Designing an antibody against a tail assembly protein

An asparagine in a loop marks this site, offering hydrogen bonds from both its backbone and its side chain amid hydrophobic neighbours. It belongs to our target, a tail assembly protein from Alphaproteobacteria. However plausible they seem, all the structures and binding effects here are computed, not measured.

The target sequence: MPSLTVCHPAPDGWSTPYVGIPFVDGGRDRAGCDCWGLVHLVYREVIGINLPTYGEISAHDVARVTERIREDSAGAPWLPVTGAPRPFDVLVMRGKPLHVGVMVDAAHVLHVEAATSAVIVPVSRAPQVRWRREGTFRHEALA

The starting antibody Fv: VH: QVQLQESGPELVKPGASVKISCKASGYTSDYNSTSWVKQSNGKSLEWIGIILTPVELVNYNQKFKGKATLTVDQASSTAYMQLNSLTSEDSAVYYCVRKDNQDDPGNYWGQGTTLTVSS VL: DIVLTQSPSSIYASLGERVTLTCKASQDIDDYLNWFQQKPGKSPKTLIYRANQLFDGVPSRFSGGGSGQDYSLTISSLEFEDIGIYYCLQDQKLPYTFGGGTRLEIK

Predicted complex (target, then binder):
């Protein structure tokens, strides 16, 4: 029998209010976020999931956050995405340091980097993203 | 202020099912979650599961998978929990617990629904 | 599952006394620690969320503290209406879990 559980799409316009949030190292709220902080804020506010901080003591330890996402994908809470991205998937991007963002849809990512504010950009065309993609991960609660 | 009204007490026979409702009033946030909690013997508290709105994803405590089914009617701001194959071990007080994800992240508790399963 | 251990299990205190309850988590829960009160025969009422944030309508004599694994609830000046059982709840990691409770009574 097919599942009766309905796959629920993201609410219309959920991502727009996050555009413009300034980068703040260690930030986890609308006054400012770092890259993981923005993902964490979206998950808490839009979905209602309290993500791990992945090293709350050192907010600039993005490499450690990224490695824990990869390690956790073997056992949860993160599952590697091999098909088209969906809203709320976490995109991991190469860089120094490594970087993360949250997918708005199959083609766009919401992210914030040092010395900027949060933006939504197309993953295939934006120079700051297109050559940096390392992998996409889905939280097990959203699978 | 948010108020949660659960459906009233239930006296049921073993093997039956029951569906408990939890209606929220007093706020309009679409981004919320509802958890369900079992309190046995007036003390022991167990989290059953959570339904996340508006995405309507459900996470169960493994202990309650197959026992509980969580649903929501977003238009009426009403959450539901169905308990199946009832036994005397299911006799307890059941609470709904609602959180607004964005405006007030604290938990609002329903008044509780007493379920008595007896032959 | 994250285990929450509350202590003491019971407190007998006088009106006007300062009372402190503790809740220890088996792992870091990133301040996702909530406190609620249950008076005899009544439903629970939230007091504190995110370790130290006062819930709307809760008297200012209640405060929360701590971080990491170690959290506390303080009542600065005990009042008669504070009789009941106090529970902690972590909502950082599923399944969410509760402490065993601390019973507070007036001498």
């Amino acid at each position: 029998m097919p599942s009766l559980t309905v796959c629920h799409p993201a609410p219309d316009g959920w991502s727009t209010p996050y555009v413009g949030i300034p980068f703040v190292d260690g930030g986890r709220d609308r006054a400012g976020c770092d890259c993981w902080g923005l993902v964490h804020l979206v998950y808490r506010e839009v979905i209602g999931i309290n993500l791990p901080t992945y090293g709350e003591i050192s907010a600039h330890d993005v490499a450690r956050v990224t490695e824990r996402i990869r390690e956790d994908s073997a056992g949860a809470p993160w599952l590697p995405v091999t098909g088209a991205p969906r809203p709320f998937d976490v995109l991991v991007m190469r860089g120094k340091p490594l970087h993360v963002g949250v997918m708005v849809d199959a083609a766009h990512v919401l992210h914030v980097e040092a010395a900027t504010s949060a933006v939504i950009v197309p993953v295939s065309r934006a120079p700051q993203v297109r050559w940096r993609r390392e992998g996409t991960f889905r939280h097990e609660a959203l699978a | 202020q948010v108020q949660l009204q659960e459906s009233g007490p239930e006296l049921v026979k073993p093997g039956a099912s029951v569906k408990i409702s939890c209606k929220a009033s007093g706020y309009t946030s679409d981004y919320n979650s509802t958890s369900w909690v079992k309190q046995s013997n007036g003390k022991s508290l167990e989290w059953i599961g959570i339904i996340l709105t508006p995405v309507e994803l459900v996470n169960y405590n493994q202990k309650f998978k197959g026992k509980a089914t969580l649903t929501v009617d977003q238009a009426s701001s009403t959450a539901y929990m169905q308990l199946n194959s009832l036994t005397s071990e299911d006799s307890a007080v059941y609470y709904c617990v609602r959180k607004d994800n964005q405006d007030d992240p604290g938990n609002y508790w329903g008044q509780g629904t007493t379920l008595t399963v007896s032959s | 599952d994250i285990v929450l251990t509350q202590s003491p299990s019971s407190i007998y205190a006088s009106l006007g006394e300062r009372v402190t309850l503790t809740c220890k988590a088996s792992q870091d829960i990133d301040d996702y620690l909530n406190w609620f009160q249950q008076k005899p025969g009544k439903s629970p009422k939230t007091l504190i969320y995110r370790a130290n944030q006062l819930f709307d309508g809760v008297p200012s004599r209640f405060s929360g503290g701590g971080s990491g694994q170690d959290y506390s609830l303080t009542i600065s000046s005990l009042e008669f209406e504070d009789i009941g059982i106090y529970y902690c709840l972590q909502d950082q990691k599923l399944p969410y879990t509760f402490g065993g409770g601390t019973r507070l009574e007036i001498k």

Numbering is sequential along each chain, not by an antibody scheme. That asparagine is target Asn50. At the start, light-chain Tyr32 rests against it and light-chain Asp91 makes a backbone hydrogen bond to it, while the heavy chain covers target Pro11, Glu45, Ile49 and Leu142.

Q: With heavy-chain tyrosine 31 to methionine and light-chain tyrosine 96 to leucine, does the antibody still hold the target as well?

A: No, it is predicted to hold far less well, and no reliable pose emerges. Heavy-chain Tyr31 in CDR-H1 normally lies against target Pro11, while light-chain Tyr96 in CDR-L3 only grazes target Gly48. Losing either ring could be responsible.

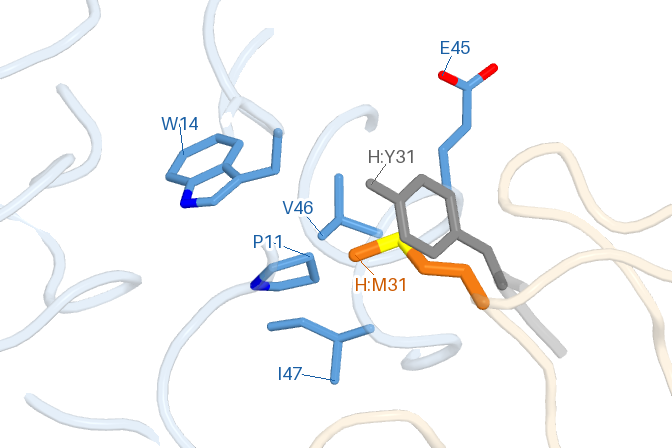
Heavy-chain tyrosine 31 (gray) to methionine (orange), overlaid on the earlier pose, with target Pro11, Trp14 and Val46 in blue. These views use one predicted model apiece and draw its polar contacts as dashes; the discussion ignores those that don't recur across predictions.

Q: Should we expect heavy-chain proline 54 to isoleucine, with light-chain tyrosine 32 to phenylalanine and aspartate 91 to threonine, to keep, gain or lose binding?

A: A large loss is expected, with no dependable pose. Phenylalanine lacks the hydroxyl that bonds to target His40, and the other substitutions alter residues touching target Pro11 and Asn50, so we cannot single out a cause.

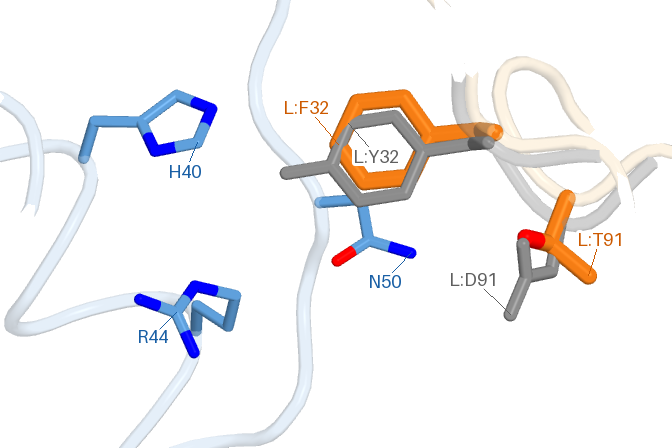
Light-chain tyrosine 32 to phenylalanine and aspartate 91 to threonine, overlaid on the earlier pose, with target His40, Arg44 and Asn50.

Q: We need a binder at least as good as the start. Does light-chain aspartate 30 to tyrosine clear that bar?

A: Yes, it is predicted to surpass it, and we carry it forward. In CDR-L1, the aspartate touches target Thr53 and sits near the similarly charged Glu56. Tyrosine instead lies against target Pro52 and Tyr54. Elsewhere, heavy-chain Asn59 and Asn101 gain hydrogen bonds to the target backbone at Ala141 and Ile47, so the benefit may reflect how this whole interface settles.

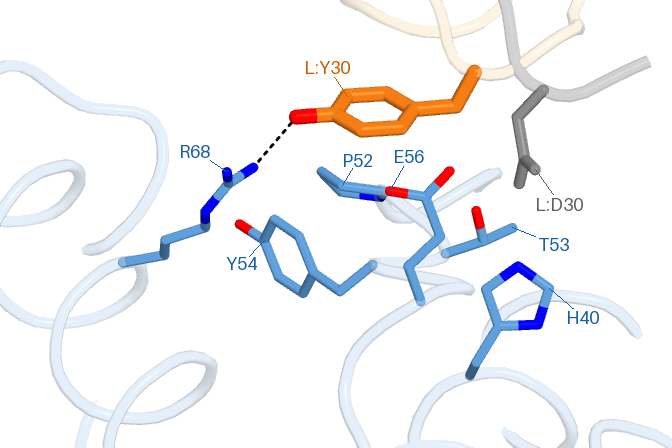
Light-chain aspartate 30 to tyrosine, with target Pro52, Thr53, Tyr54 and Glu56.

Q: Do heavy-chain tyrosine 31 to valine and leucine 57 to valine improve affinity?

A: No, predicted affinity drops sharply and the pose becomes uncertain. The tyrosine covers target Pro11 and Val46, and the CDR-H2 leucine reaches target Leu142. Valine may be too short for one or both jobs.

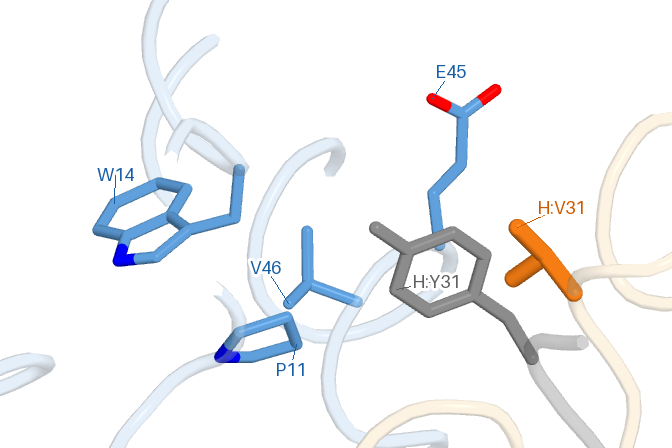
Heavy-chain tyrosine 31 to valine, with target Pro11, Trp14 and Val46.

Q: Is a design with heavy-chain asparagine 101 to serine, plus light-chain tyrosine 32 to tryptophan and tyrosine 96 to serine, stronger than the best design so far?

A: No, it is modelled as weaker, in a different pose. The CDR-H3 serine meets target Asp29 in place of Glu45, Ile47 and Gly48. Tryptophan bonds to the backbone of target Leu51 and touches His40, but the hydrogen bond to that histidine is gone. Light-chain Ser96 has no lasting contact.

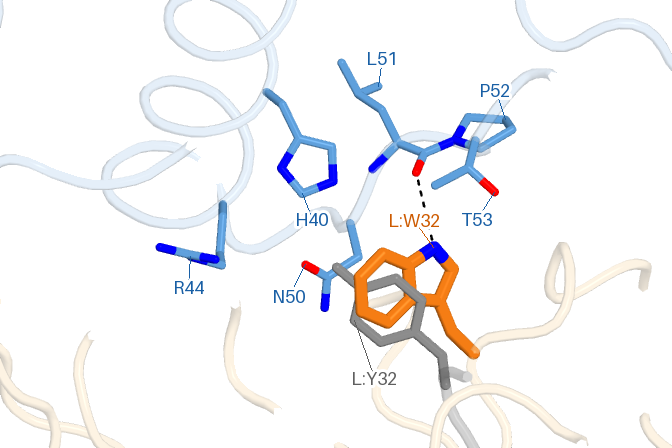
Light-chain tyrosine 32 to tryptophan, with target His40, Asn50 and Leu51.

Q: With heavy-chain valine 58 to isoleucine, plus light-chain glutamine 92 to leucine and lysine 93 to arginine, does the antibody hold on as well as before?

A: Yes, and even better in the prediction, so all three stay. In CDR-L3, leucine trades a hydrogen bond to the backbone of target Asn50 for hydrophobic contact with Leu51 and Pro52. Where lysine has no steady partner, arginine forms a salt bridge with target Glu140, touches Ala76 and bonds to the Gly75 backbone. These contacts plausibly explain the gain, since heavy-chain position 58 stays uninvolved, though no substitution is tested alone.

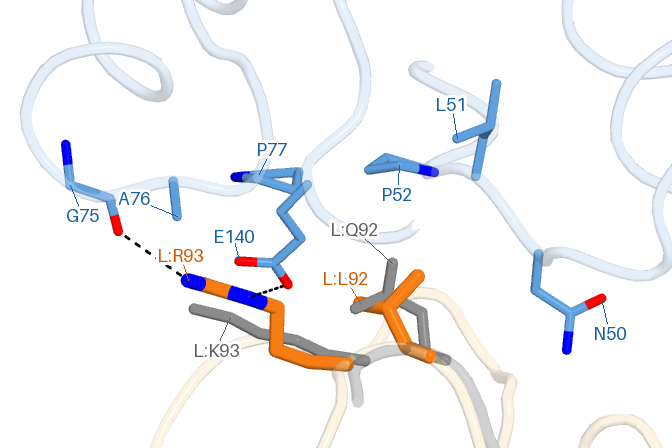
Light-chain glutamine 92 to leucine and lysine 93 to arginine, with target Leu51, Pro52, Ala76 and Glu140.

Q: Are heavy-chain leucine 52 to serine and aspartate 104 to proline likely to keep, gain or lose binding?

A: A gain is predicted, making this the best design so far. The CDR-H2 leucine leans on target Gly48 and Ile49, whereas serine bonds to the backbone of Ile47, which heavy-chain Val55 now also touches. A smaller residue may let the loop sit closer. Heavy-chain position 104 has no steady contact either way, but proline could help by stiffening CDR-H3.

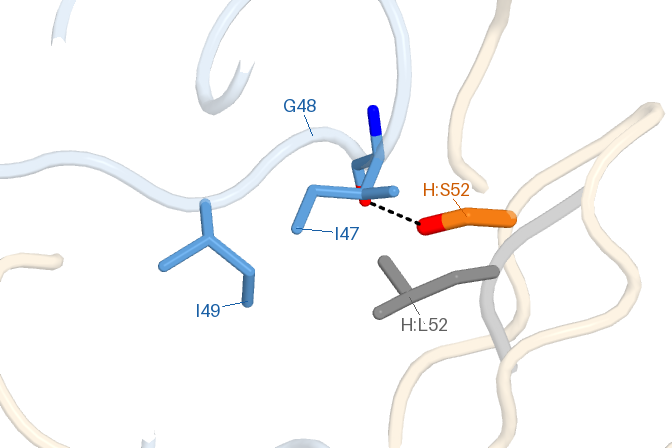
Heavy-chain leucine 52 to serine, with target Ile47, Gly48 and Ile49.

Q: Does reverting light-chain tyrosine 30 to aspartate meet the standard of the best design so far?

A: Yes, its predicted binding roughly matches, though we keep tyrosine. The tyrosine touches target Pro52 and Tyr54 and by now bonds to Arg68, while aspartate hydrogen-bonds to target Thr53. Those bonds may compensate, and tyrosine's earlier advantage seems to depend on its surroundings.

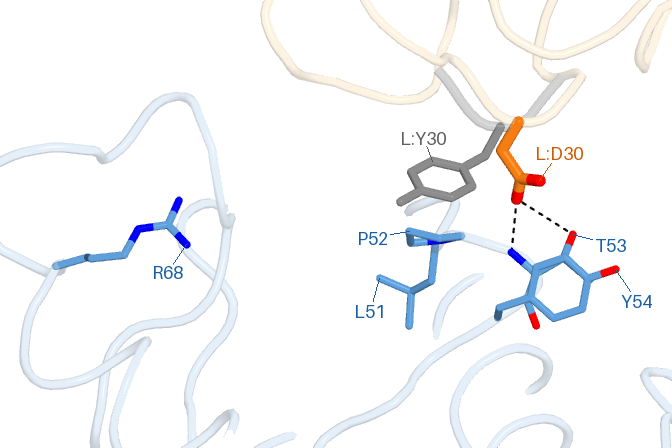
Light-chain tyrosine 30 to aspartate, with target Pro52, Thr53, Tyr54 and Arg68.

Q: Can you tell whether heavy-chain threonine 53 to phenylalanine improves affinity?

A: It does not: computed affinity is about steady, and threonine stays. This CDR-H2 residue only brushes target Val46, and the ring finds no stable partner. Heavy-chain Val55 loses touch with target Ile47 at no evident cost.

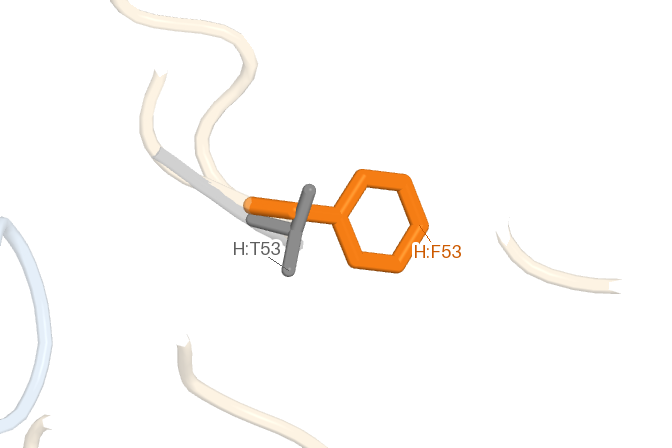
Heavy-chain threonine 53 to phenylalanine, with no target residue near enough to draw.

Q: Does heavy-chain serine 52 to valine make a stronger binder?

A: No, it is predicted to be about equivalent, and serine stays. Valine replaces the hydrogen bond with packing against target Ile47 and Gly48. That bond therefore looks dispensable, and being smaller than leucine may matter more.

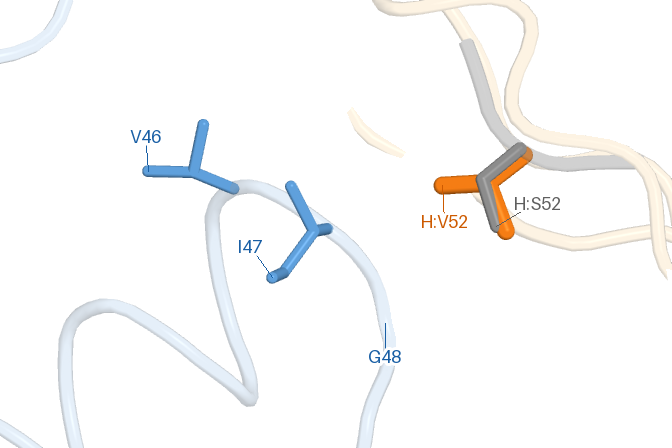
Heavy-chain serine 52 to valine, with target Val46, Ile47 and Gly48.

Q: With heavy-chain valine 55 to glycine and light-chain leucine 94 to tryptophan, is the target held as well as before?

A: No, the modelled hold is much weaker, and the pose shifts. Glycine gives up target Pro11 and Ile47, while tryptophan leaves target Ala141 for Asp12 and Gly13. Heavy-chain Pro54 and Asn59 and light-chain Tyr30 also lose packing. Removing bulk in one place and adding it in another may tip the antibody.

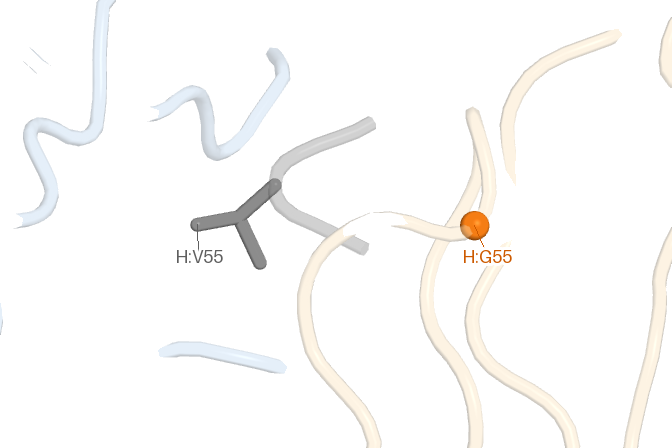
Heavy-chain valine 55 to glycine, with the old binder overlaid on the new pose and no target residue near enough to draw.

Q: Would heavy-chain valine 55 to histidine and light-chain tyrosine 96 to histidine keep, gain or lose binding?

A: They are expected to lose a great deal, leaving no trustworthy pose. A polar ring may fit poorly where valine meets target Pro11 and Ile47, although replacing the tyrosine beside target Gly48 could also contribute.

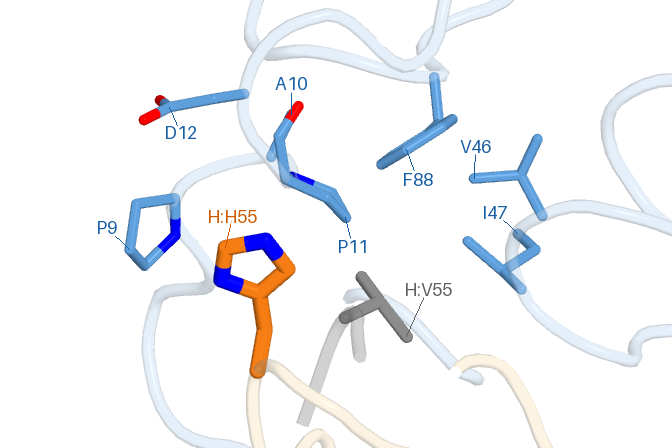
Heavy-chain valine 55 to histidine, overlaid on the earlier pose, with target Pro11, Val46 and Ile47.

Q: Is heavy-chain tyrosine 31 to glutamine, with light-chain tyrosine 30 to tryptophan and aspartate 91 to leucine, at least as good as the best design so far?

A: No, it is predicted to fall far short, without a convincing pose. The heavy-chain ring against target Val46 disappears, along with the light-chain groups that bond to target Arg68 and, from the aspartate side chain, Asn50. Any of these might matter.

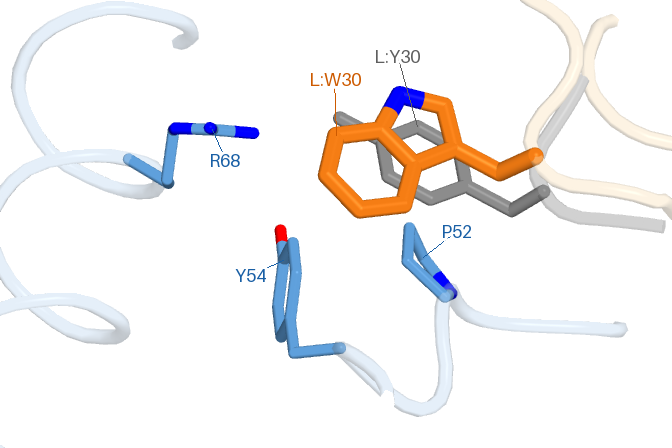
Light-chain tyrosine 30 to tryptophan, overlaid on the earlier pose, with target Pro52, Tyr54 and Arg68.

Q: Does affinity improve with heavy-chain serine 33 to isoleucine and glutamate 56 to tyrosine?

A: No, predicted affinity drops. In CDR-H1, isoleucine presses against target Ile47 and Gly48, which serine only skims, and the CDR-H2 tyrosine loses glutamate's faint contact with target His8. Heavy-chain Val55 moves from target Ile47 to Val46, and heavy-chain Asn59 loses its packing against target Ala141. New packing may be displacing better packing.

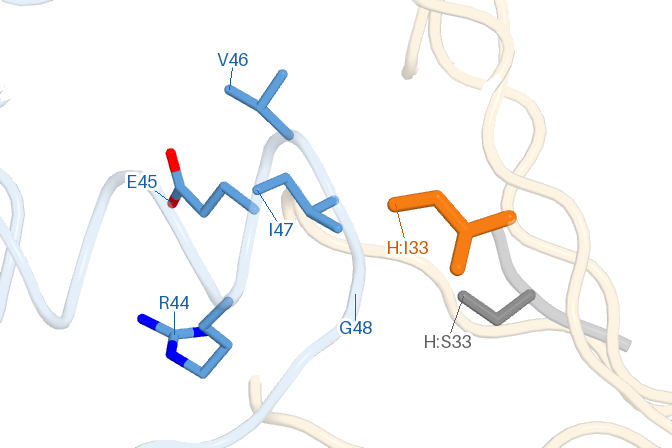
Heavy-chain serine 33 to isoleucine, with target Val46, Ile47 and Gly48.

Q: Do light-chain tyrosine 30 to tryptophan and leucine 94 to glycine give a stronger binder?

A: No, the prediction is far weaker, with no settled pose. Glycine removes the side chain resting on target Ala141, and tryptophan may be too bulky beside target Pro52 and Tyr54.

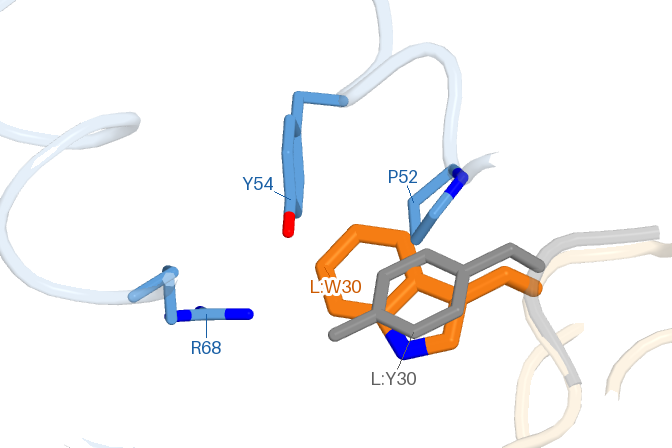
Light-chain tyrosine 30 to tryptophan, overlaid on the earlier pose, beside target Pro52, Tyr54 and Arg68.

Q: With heavy-chain glutamine 102 to arginine, does the antibody still hold on as well?

A: Yes, about as well by prediction, and glutamine stays. Both residues reach from CDR-H3 to target Glu45, but arginine also approaches target Arg30, where repulsion may cancel any attraction to the glutamate.

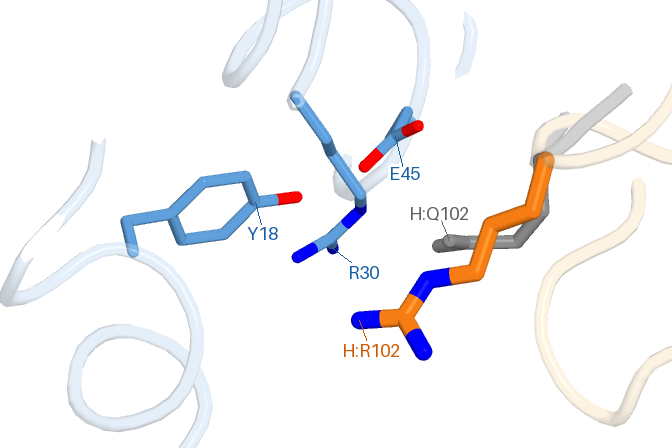
Heavy-chain glutamine 102 to arginine, with target Tyr18, Arg30 and Glu45.

The best design overall carries heavy-chain Ser52, Ile58 and Pro104 with light-chain Tyr30, Leu92 and Arg93. It is predicted to bind far better than the start, through a confidently modelled interface.

Its sequence: VH: QVQLQESGPELVKPGASVKISCKASGYTSDYNSTSWVKQSNGKSLEWIGIISTPVELINYNQKFKGKATLTVDQASSTAYMQLNSLTSEDSAVYYCVRKDNQDPPGNYWGQGTTLTVSS VL: DIVLTQSPSSIYASLGERVTLTCKASQDIYDYLNWFQQKPGKSPKTLIYRANQLFDGVPSRFSGGGSGQDYSLTISSLEFEDIGIYYCLQDLRLPYTFGGGTRLEIK

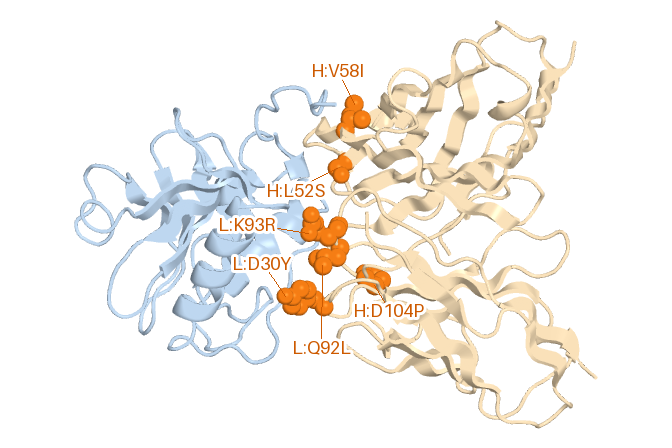
The final complex, with the target pale blue, the antibody pale orange and the substituted side chains as orange spheres.

What, then, does this target want? Around target His40 and Asn50, the predictions favor hydrogen bonding from light-chain Tyr32 and Asp91. Nearby, they favor hydrophobic light-chain Leu92 against target Leu51 and Pro52, positive light-chain Arg93 by target Glu140, and light-chain Leu94 and heavy-chain Asn59 at target Ala141. Heavy-chain Tyr31, Pro54, Val55 and Leu57 supply nonpolar cover for target Pro11, Val46, Ile47, Ile49 and Leu142. Heavy-chain position 52 accepts a small serine or valine, and in the improved interface light-chain position 30 accepts tyrosine or aspartate.

The predictions disfavor designs that replace heavy-chain Tyr31 or Val55, or light-chain Tyr32, Asp91, Leu94 or Tyr96, although the last has too little contact to explain why. They also disfavor designs with tryptophan at light-chain position 30 or added bulk at heavy-chain positions 33 and 56. All these warnings come from combined substitutions, so each one's own cost remains uncertain.